# A nanobody meets a peroxiredoxin, one round at a time

The starting design is a 125-residue nanobody that leans on CDR1 and CDR3, with a little help from CDR2, against a predicted peroxiredoxin from Hyphomicrobiales. Every structure and binding change here is computed, with nothing measured at the bench.

Target: MHFAISATYGPTDPTRAMLPFIFATSAVQSGDSVTLMLFADAVFTAIEGVGAKLVPVGPPNRYEEIAAHPNVTLMVCKPCVEARGLAASALDKRVKLAGMNEFHAAAKQPDSRVVNF

Starting nanobody: QVQLQESGGGLVQAGGSLRLSCAASGHVPALNKVGWFRQAPGKEREFVGAINLDSGGTSYADSVKDRFTISRDNAKNTVYLEMNNLKPEDTAVYYCAAGRDYDKDLSDEENVDYWGQGTQVTVSS

Predicted complex (target, then binder):
């Protein structure tokens, strides 16, 4: 099964920023594949060095495991990055820069489920 | 942390065929496009062709259109360049190139995020 996960919370809410990564961990441990799209302020989590340093209240930090996972496509909304003045060179090298059409394509795959955070 | 490794280069007579491979390793899910450049001795590196890994769409330089074909094998994380009807002017070092940005065209080498080491293709007359 494939999960298309959207995320909108960034590092100013580290617990909510981490929840999509926790869901992705459960998905890949069950043999599923994941597209995780970071929209809006969630793009800040993908800044080099930021995601791994989040300190959520309660859940563990799963950023590194998910960002490196071969069955996870970690997407960053490029229009969101540009609107926030971020250079693509400042982002984690493991991200794919994408737009809504790319997330829509992942979401409409056969046997895909959408989860929004 | 993507590594690209080319293989399949060599010596071939004019009119012949070769297939180059570009094997990707490391964090392959970040890649949107893979393509090929070539550089003849004393010349600037030039675009050959590319494939969009999300759509499957291909594009080619005019000089190789109708003679070269790009394909992929997702199970092996490998992109191929099939070169047919080779000419002496196709002699060059061929480089695999990859990008992670959906709206950047690989035909502009400033948009390339990762380069391979290159493989020599020599076409004798």
């Amino acid at each position: 099964m494939h999960f298309a996960i959207s995320a909108t919370y960034g590092p100013t809410d580290p617990t909510r920023a981490m929840l999509p990564f926790i869901f992705a961990t459960s998905a890949v441990q069950s043999g599923d594949s994941v597209t995780l799209m970071l929209f809006a302020d969630a793009v800040f989590t993908a800044i080099e060095g930021v995601g791994a340093k989040l300190v959520p209240v309660g859940p563990p930090n799963r950023y590194e495991e998910i960002a490196a996972h071969p069955n996870v496509t970690l997407m960053v909304c490029k229009p969101c990055v540009e609107a926030r003045g971020l250079a693509a060179s400042a982002l984690d090298k493991r991200v794919k820069l994408a737009g809504m059409n790319e997330f829509h394509a992942a979401a409409k795959q056969p046997d895909s489920r959408v989860v929004n955070f | 942390q993507v590594q690209l490794q080319e293989s399949g280069g060599g010596l071939v007579q004019a009119g012949g065929s070769l297939r180059l491979s570009c094997a990707a390793s490391g964090h392959v899910p970040a890649l949107n496009k893979v393509g090929w450049f070539r550089q003849a001795p004393g010349k600037e590196r030039e675009f050959v062709g590319a494939i969009n890994l999300d759509s499957g769409g291909t594009s080619y330089a005019d000089s190789v259109k109708d003679r070269f074909t790009i394909s992929r094998d997702n199970a092996k994380n490998t992109v191929y360049l099939e070169m047919n009807n080779l000419k002496p002017e196709d002699t060059a070092v061929y480089y695999c190139a990859a990008g992670r940005d959906y709206d950047k065209d690989l035909s502009d080498e400033e948009n390339v995020d990762y380069w391979g080491q290159g493989t020599q293709v020599t076409v004798s007359s």

Numbering runs sequentially along each chain. In CDR1, His27, Pro29 and Ala30 settle around the target's Ala67, Pro70 and Arg94. In CDR2, Asp54 pairs with target Lys96. CDR3 hydrogen-bonds, backbone to backbone, with the target strand at Leu97, while its Asp101 and Asp103 form salt bridges to target Lys78.

Each round changes the nanobody and compares it with the incumbent, the best design so far.

## The target's lysines

Suppose the incumbent acquires p.Asp54Glu, lengthening the acid paired with target Lys96. Which way does predicted binding move? Downward, and no reliable pose emerges. The charge is the same, so the extra reach may be awkward in this setting.

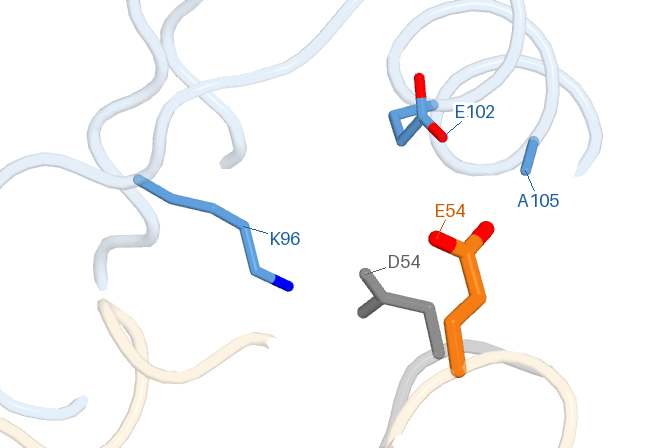
The p.Asp54Glu change near target Lys96 and Glu102, with the old side chain gray, the new one orange and target residues blue. Dashes in these pictures mark polar contacts in a single prediction; the text follows the consensus of the predictions, so the two can differ.

Does p.Asp103Phe, replacing an acid that packs and pairs with target Lys78, hurt predicted binding? Yes, it does. The placement becomes uncertain, perhaps because this design has no way to make up for the lost salt bridge.

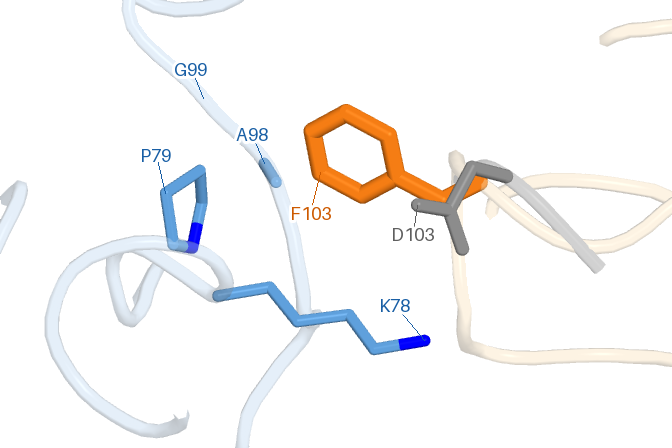
The p.Asp103Phe change beside target Lys78, Pro79, Ala98 and Gly99.

Is the effect of p.Asn32Ala, at a residue that only grazes target Lys96, positive, negative or null? Predicted affinity rises, and this variant becomes the incumbent. Ala32 packs against the lysine, whose hydrocarbon stem plausibly suits a methyl group better than an amide. The binder's Arg100 also shifts, trading hydrogen bonds to the target backbone at Ala88 and Asp92 for one at Lys93.

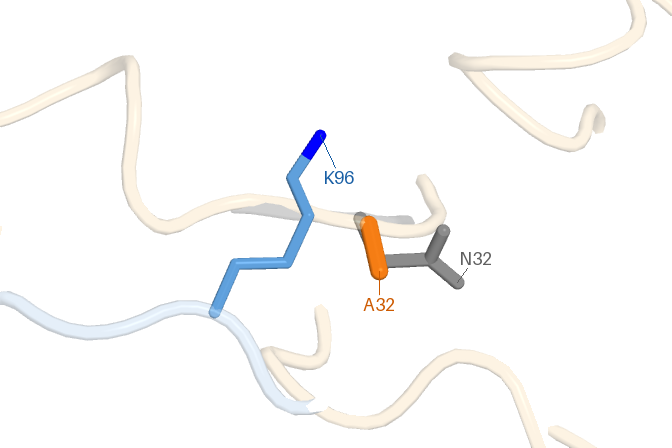
The p.Asn32Ala change next to target Lys96.

Where would p.Ala32Tyr + p.Asp54Gly + p.Arg100Asp take binding? Ala32 and Asp54 flank target Lys96, and Arg100 bonds to the target backbone at Lys93, Val95 and Leu97. The prediction falls steeply, with no dependable pose. Crowding, a missing salt bridge and a reversed charge could each contribute.

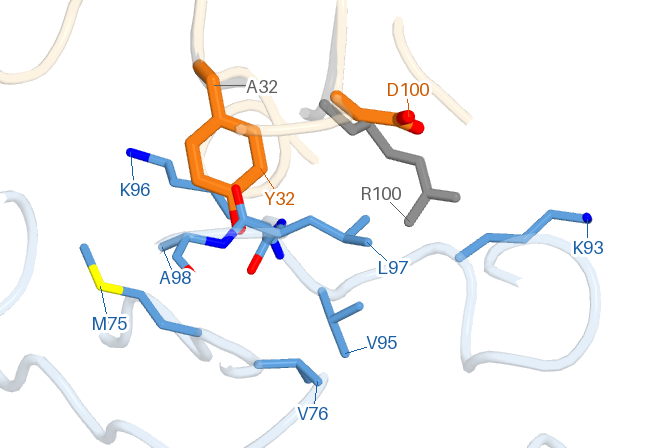
The p.Arg100Asp and p.Ala32Tyr changes laid onto the earlier pose, near target Lys93, Val95, Lys96 and Leu97.

## CDR1 along Pro70 and Arg94

Does p.Pro29Lys + p.Ala30Ser + p.Asp54Pro hurt? Pro29 rests on target Pro70, Val72 and Thr73, Ala30 on target Arg94, and Asp54 pairs with target Lys96. Yes, predicted binding suffers badly, and the complex has no settled arrangement. Added positive charge and a lost acid may suit this lysine-rich surface poorly, though the changes cannot be separated.

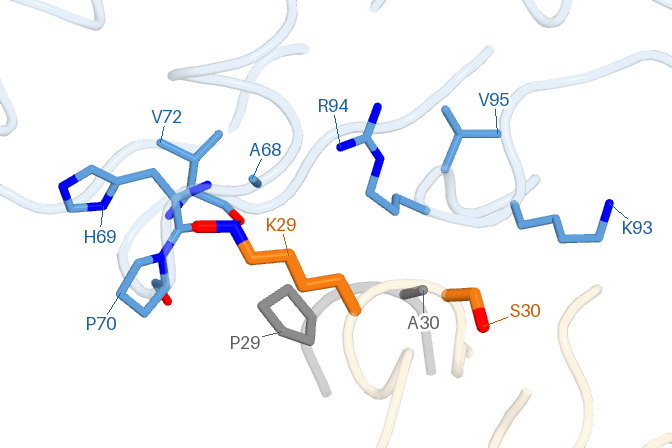
The p.Pro29Lys and p.Ala30Ser changes near target Pro70, Val72 and Arg94.

What is the effect of p.Pro29Arg alone, again replacing the ring that rests on target Pro70, Val72 and Thr73? Strongly negative for modelled affinity, with no trustworthy pose. A long, charged side chain probably fits badly where compact proline sits.

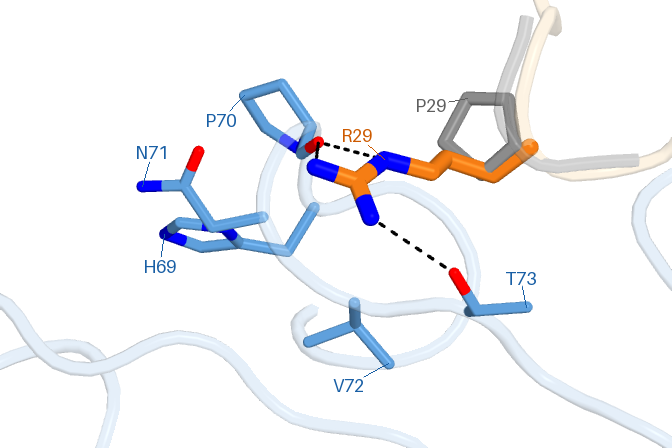
The p.Pro29Arg change beside target Pro70, Val72 and Thr73.

If p.Ala30Gly removes the methyl that packs on target Arg94, which way does binding go? Downward, by prediction. Gly30 only brushes target Arg94, Val95 and Lys96. Lost packing and a floppier loop likely outweigh the hydrogen bond Arg100 regains to target Asp92.

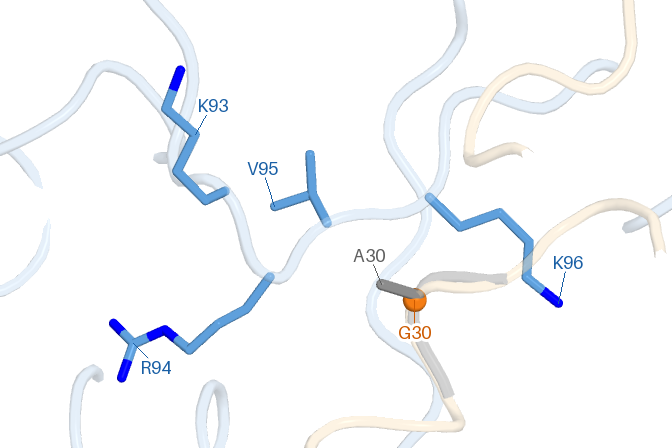
The p.Ala30Gly change near target Arg94, Val95 and Lys96.

## CDR3 and CDR1 around the Leu97 strand

Does p.Tyr102Thr hurt, given that the tyrosine packs on target Lys78, Ala98, Gly99 and Glu102 and bonds to the Leu97 backbone? No, predicted binding is essentially unchanged, and the incumbent stays. Thr102 keeps the backbone pairing, adds a hydrogen bond to Leu97 and packs on target Lys96, Ala98 and Glu102. Those contacts may offset losing the ring and Asp103's salt bridge.

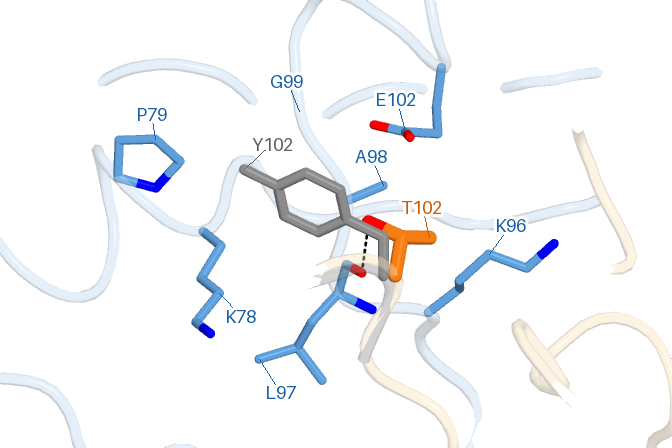
The p.Tyr102Thr change among target Lys78, Lys96, Leu97 and Ala98.

Is p.Ala30Thr + p.Ala32Met + p.Tyr102Asn positive, negative or null? The alanines touch target Arg94 and Lys96, and Tyr102 lies along the Leu97 strand. The computed effect is sharply negative, leaving the pose unresolved. Enlarging both alanines might crowd CDR1, but the asparagine could also matter.

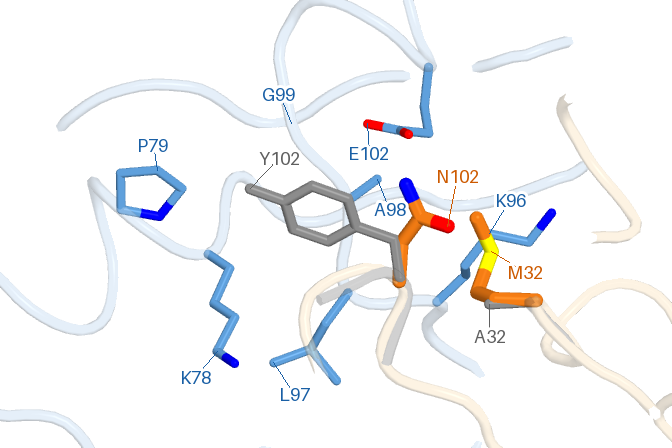
The p.Tyr102Asn and p.Ala32Met changes laid onto the earlier pose, near target Lys78, Lys96 and Leu97.

With Ala32 in place, where does p.Asp103Phe move binding when it removes the salt bridge to target Lys78? Probably nowhere: the prediction is flat, and the change is not kept. Phe103 covers target Lys78, Pro79, Ala98 and Gly99, while Tyr102 leaves Lys78 and Gly99 for Lys96. New packing seems to balance what is lost, though the contacts do not explain why Ala32 makes the swap tolerable.

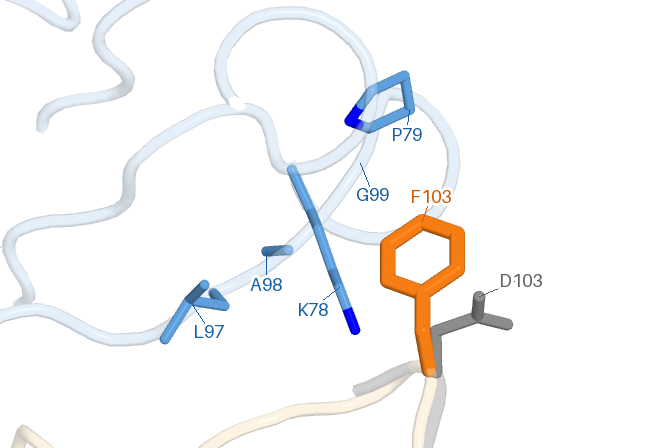
The p.Asp103Phe change near target Lys78, Pro79, Ala98 and Gly99.

Does p.Asp101Glu + p.Tyr102Trp + p.Tyr114Gln hurt? Asp101 pairs with target Lys78, Tyr102 packs beside it, and Tyr114 has no steady partner in this incumbent. Yes, expected binding drops heavily, without a convincing pose. Two larger neighbors may disrupt CDR3's fit against the strand.

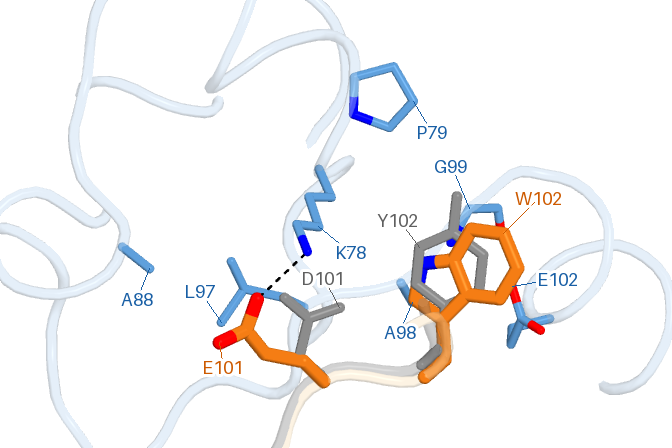
The p.Tyr102Trp and p.Asp101Glu changes near target Lys78, Leu97 and Ala98.

What effect does p.Pro29Tyr + p.Leu31Met + p.Arg100Ser have? Pro29 sits by target Pro70, Leu31's backbone bonds to target Lys96, and Arg100 holds the target backbone at Lys93, Val95 and Leu97. Predicted affinity is far lower, and no clear placement appears. Serine lacks arginine's reach and tyrosine may be too bulky, but no single culprit is established.

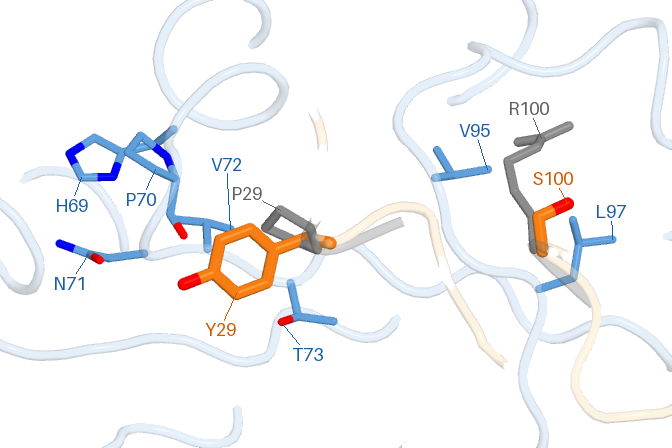
The p.Pro29Tyr and p.Arg100Ser changes laid onto the earlier pose, near target Pro70, Val72, Val95 and Leu97.

Now imagine p.Pro29Asn + p.Tyr102Thr + p.Lys104Glu. Pro29 packs on target Pro70, Val72 and Thr73, Tyr102 lines the strand, and Lys104 skims target Lys78. Which way does binding move? Upward in the prediction, and all three changes pass into the new incumbent.

Asn29 hydrogen-bonds to the target backbone at Pro70 and Val72, which proline cannot do. Thr102 again bonds to target Leu97. Glu104 turns a like-charged neighbor of Lys78 into a salt-bridge partner, while Asp103 gives up that role. Threonine alone was neutral, so the gain probably involves one or both of the other changes.

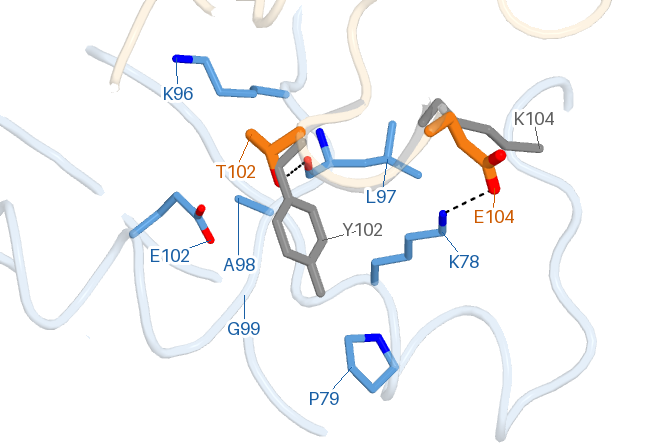
The p.Tyr102Thr and p.Lys104Glu changes near target Lys78, Lys96 and Leu97.

## Lys96, Lys93 and the Lys78 patch

Does p.Asp54Glu, lengthening the partner of target Lys96, hurt this incumbent? No, modelled binding holds about level, and Asp54 stays. Glu54 keeps the salt bridge and packs on target Glu102. Firmer contacts elsewhere may let this design tolerate a length the starting one could not.

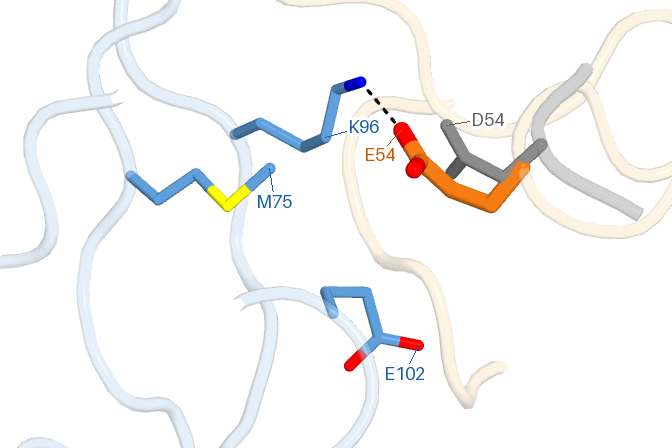
The p.Asp54Glu change beside target Met75, Lys96 and Glu102.

Is p.Tyr114Ser positive, negative or null, now that the tyrosine hydrogen-bonds to the backbone of target Lys93? Null, as predicted, so the incumbent stands. Ser114 makes no lasting contact, and Leu31's bond to target Lys96 also disappears, suggesting neither interaction is essential here.

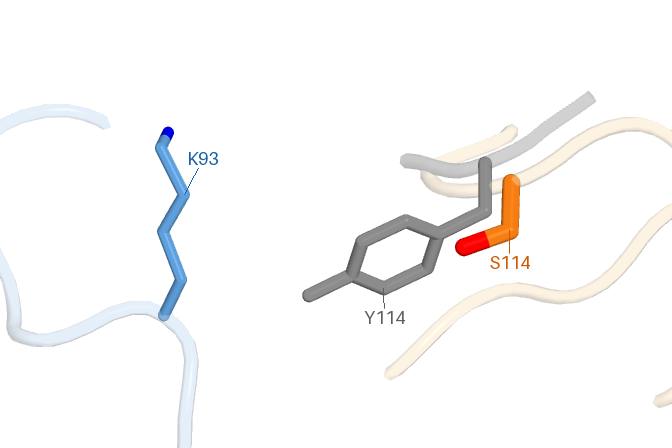
The p.Tyr114Ser change near target Lys93.

Where would p.Asp101Gln + p.Thr102Arg + p.Asp103Glu send binding? Asp101 pairs with target Lys78, Thr102 bonds to target Leu97, and Asp103 hardly reaches Lys78. Far downward, by computation, with no credible pose. Neutralizing an acid while inserting arginine between the target's lysines plausibly spoils the charge match, though the changes are not tested separately.

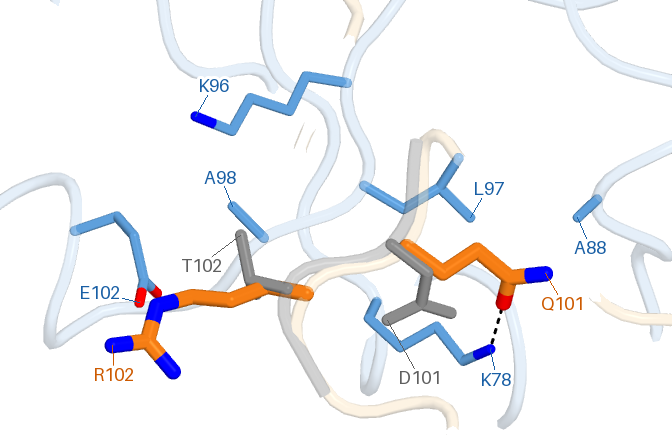
The p.Thr102Arg and p.Asp101Gln changes near target Lys78, Lys96 and Leu97.

Does p.Asp103Phe hurt when the aspartate makes only glancing contact with target Lys78? No, it helps predicted binding, and it is kept. Phe103 packs on target Lys78, Pro79, Ala98 and Gly99. With Asp101 and Glu104 serving the lysine, the ring likely adds nonpolar contact without costing a salt bridge. The smaller Thr102 may also leave it room.

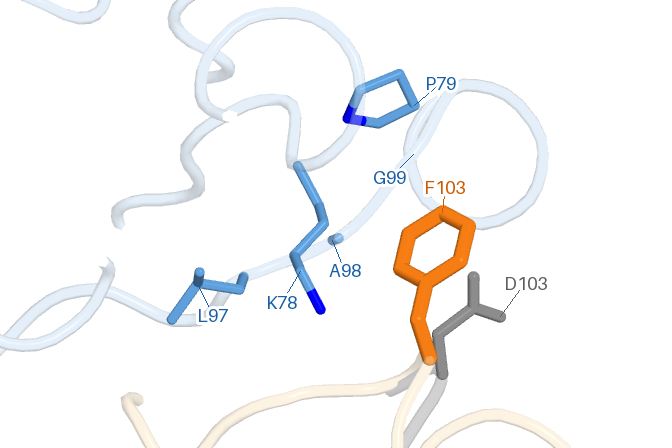
The p.Asp103Phe change with target Lys78, Pro79, Ala98 and Gly99.

## The whole interface

The best design carries p.Pro29Asn + p.Asn32Ala + p.Tyr102Thr + p.Asp103Phe + p.Lys104Glu. It has a confidently modelled interface and is predicted to bind far better than the start.

Final nanobody: QVQLQESGGGLVQAGGSLRLSCAASGHVNALAKVGWFRQAPGKEREFVGAINLDSGGTSYADSVKDRFTISRDNAKNTVYLEMNNLKPEDTAVYYCAAGRDTFEDLSDEENVDYWGQGTQVTVSS

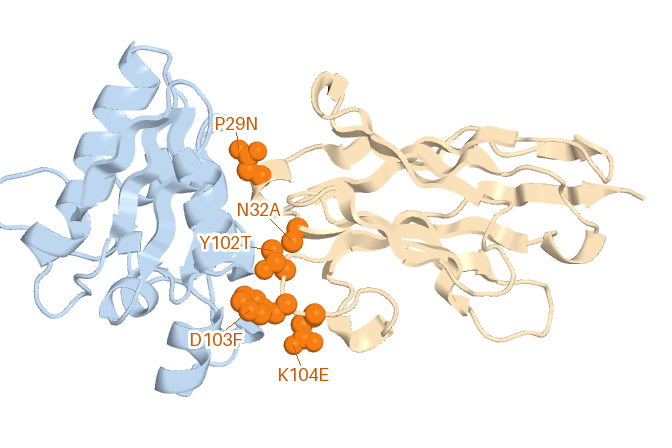
The final complex, with the target pale blue, the binder pale orange and side chains that differ from the start as orange spheres.

The predictions favor a binder that meets the target's lysines with acids: Asp54 for Lys96, and Asp101 and Glu104 for Lys78. They favor phenylalanine at binder position 103, over target Pro79, Ala98 and Gly99, but only in a design where Asp103 has already given up its salt bridge. Arg100 and Thr102 hold the target backbone around Leu97, while Tyr114 appears dispensable.

In CDR1, the preference is for compact residues: alanines at 30 and 32 against target Arg94 and Lys96, and a hydrogen-bonding asparagine at 29, although its own contribution is never isolated. His27 contacts target Ala67 and Arg94 but goes untested.

The clearest things to avoid are arginine at 29 and glycine at 30. Combinations that enlarge the small CDR1 residues or replace Arg100 or Asp101 also fare badly in the predictions, with the blame harder to assign.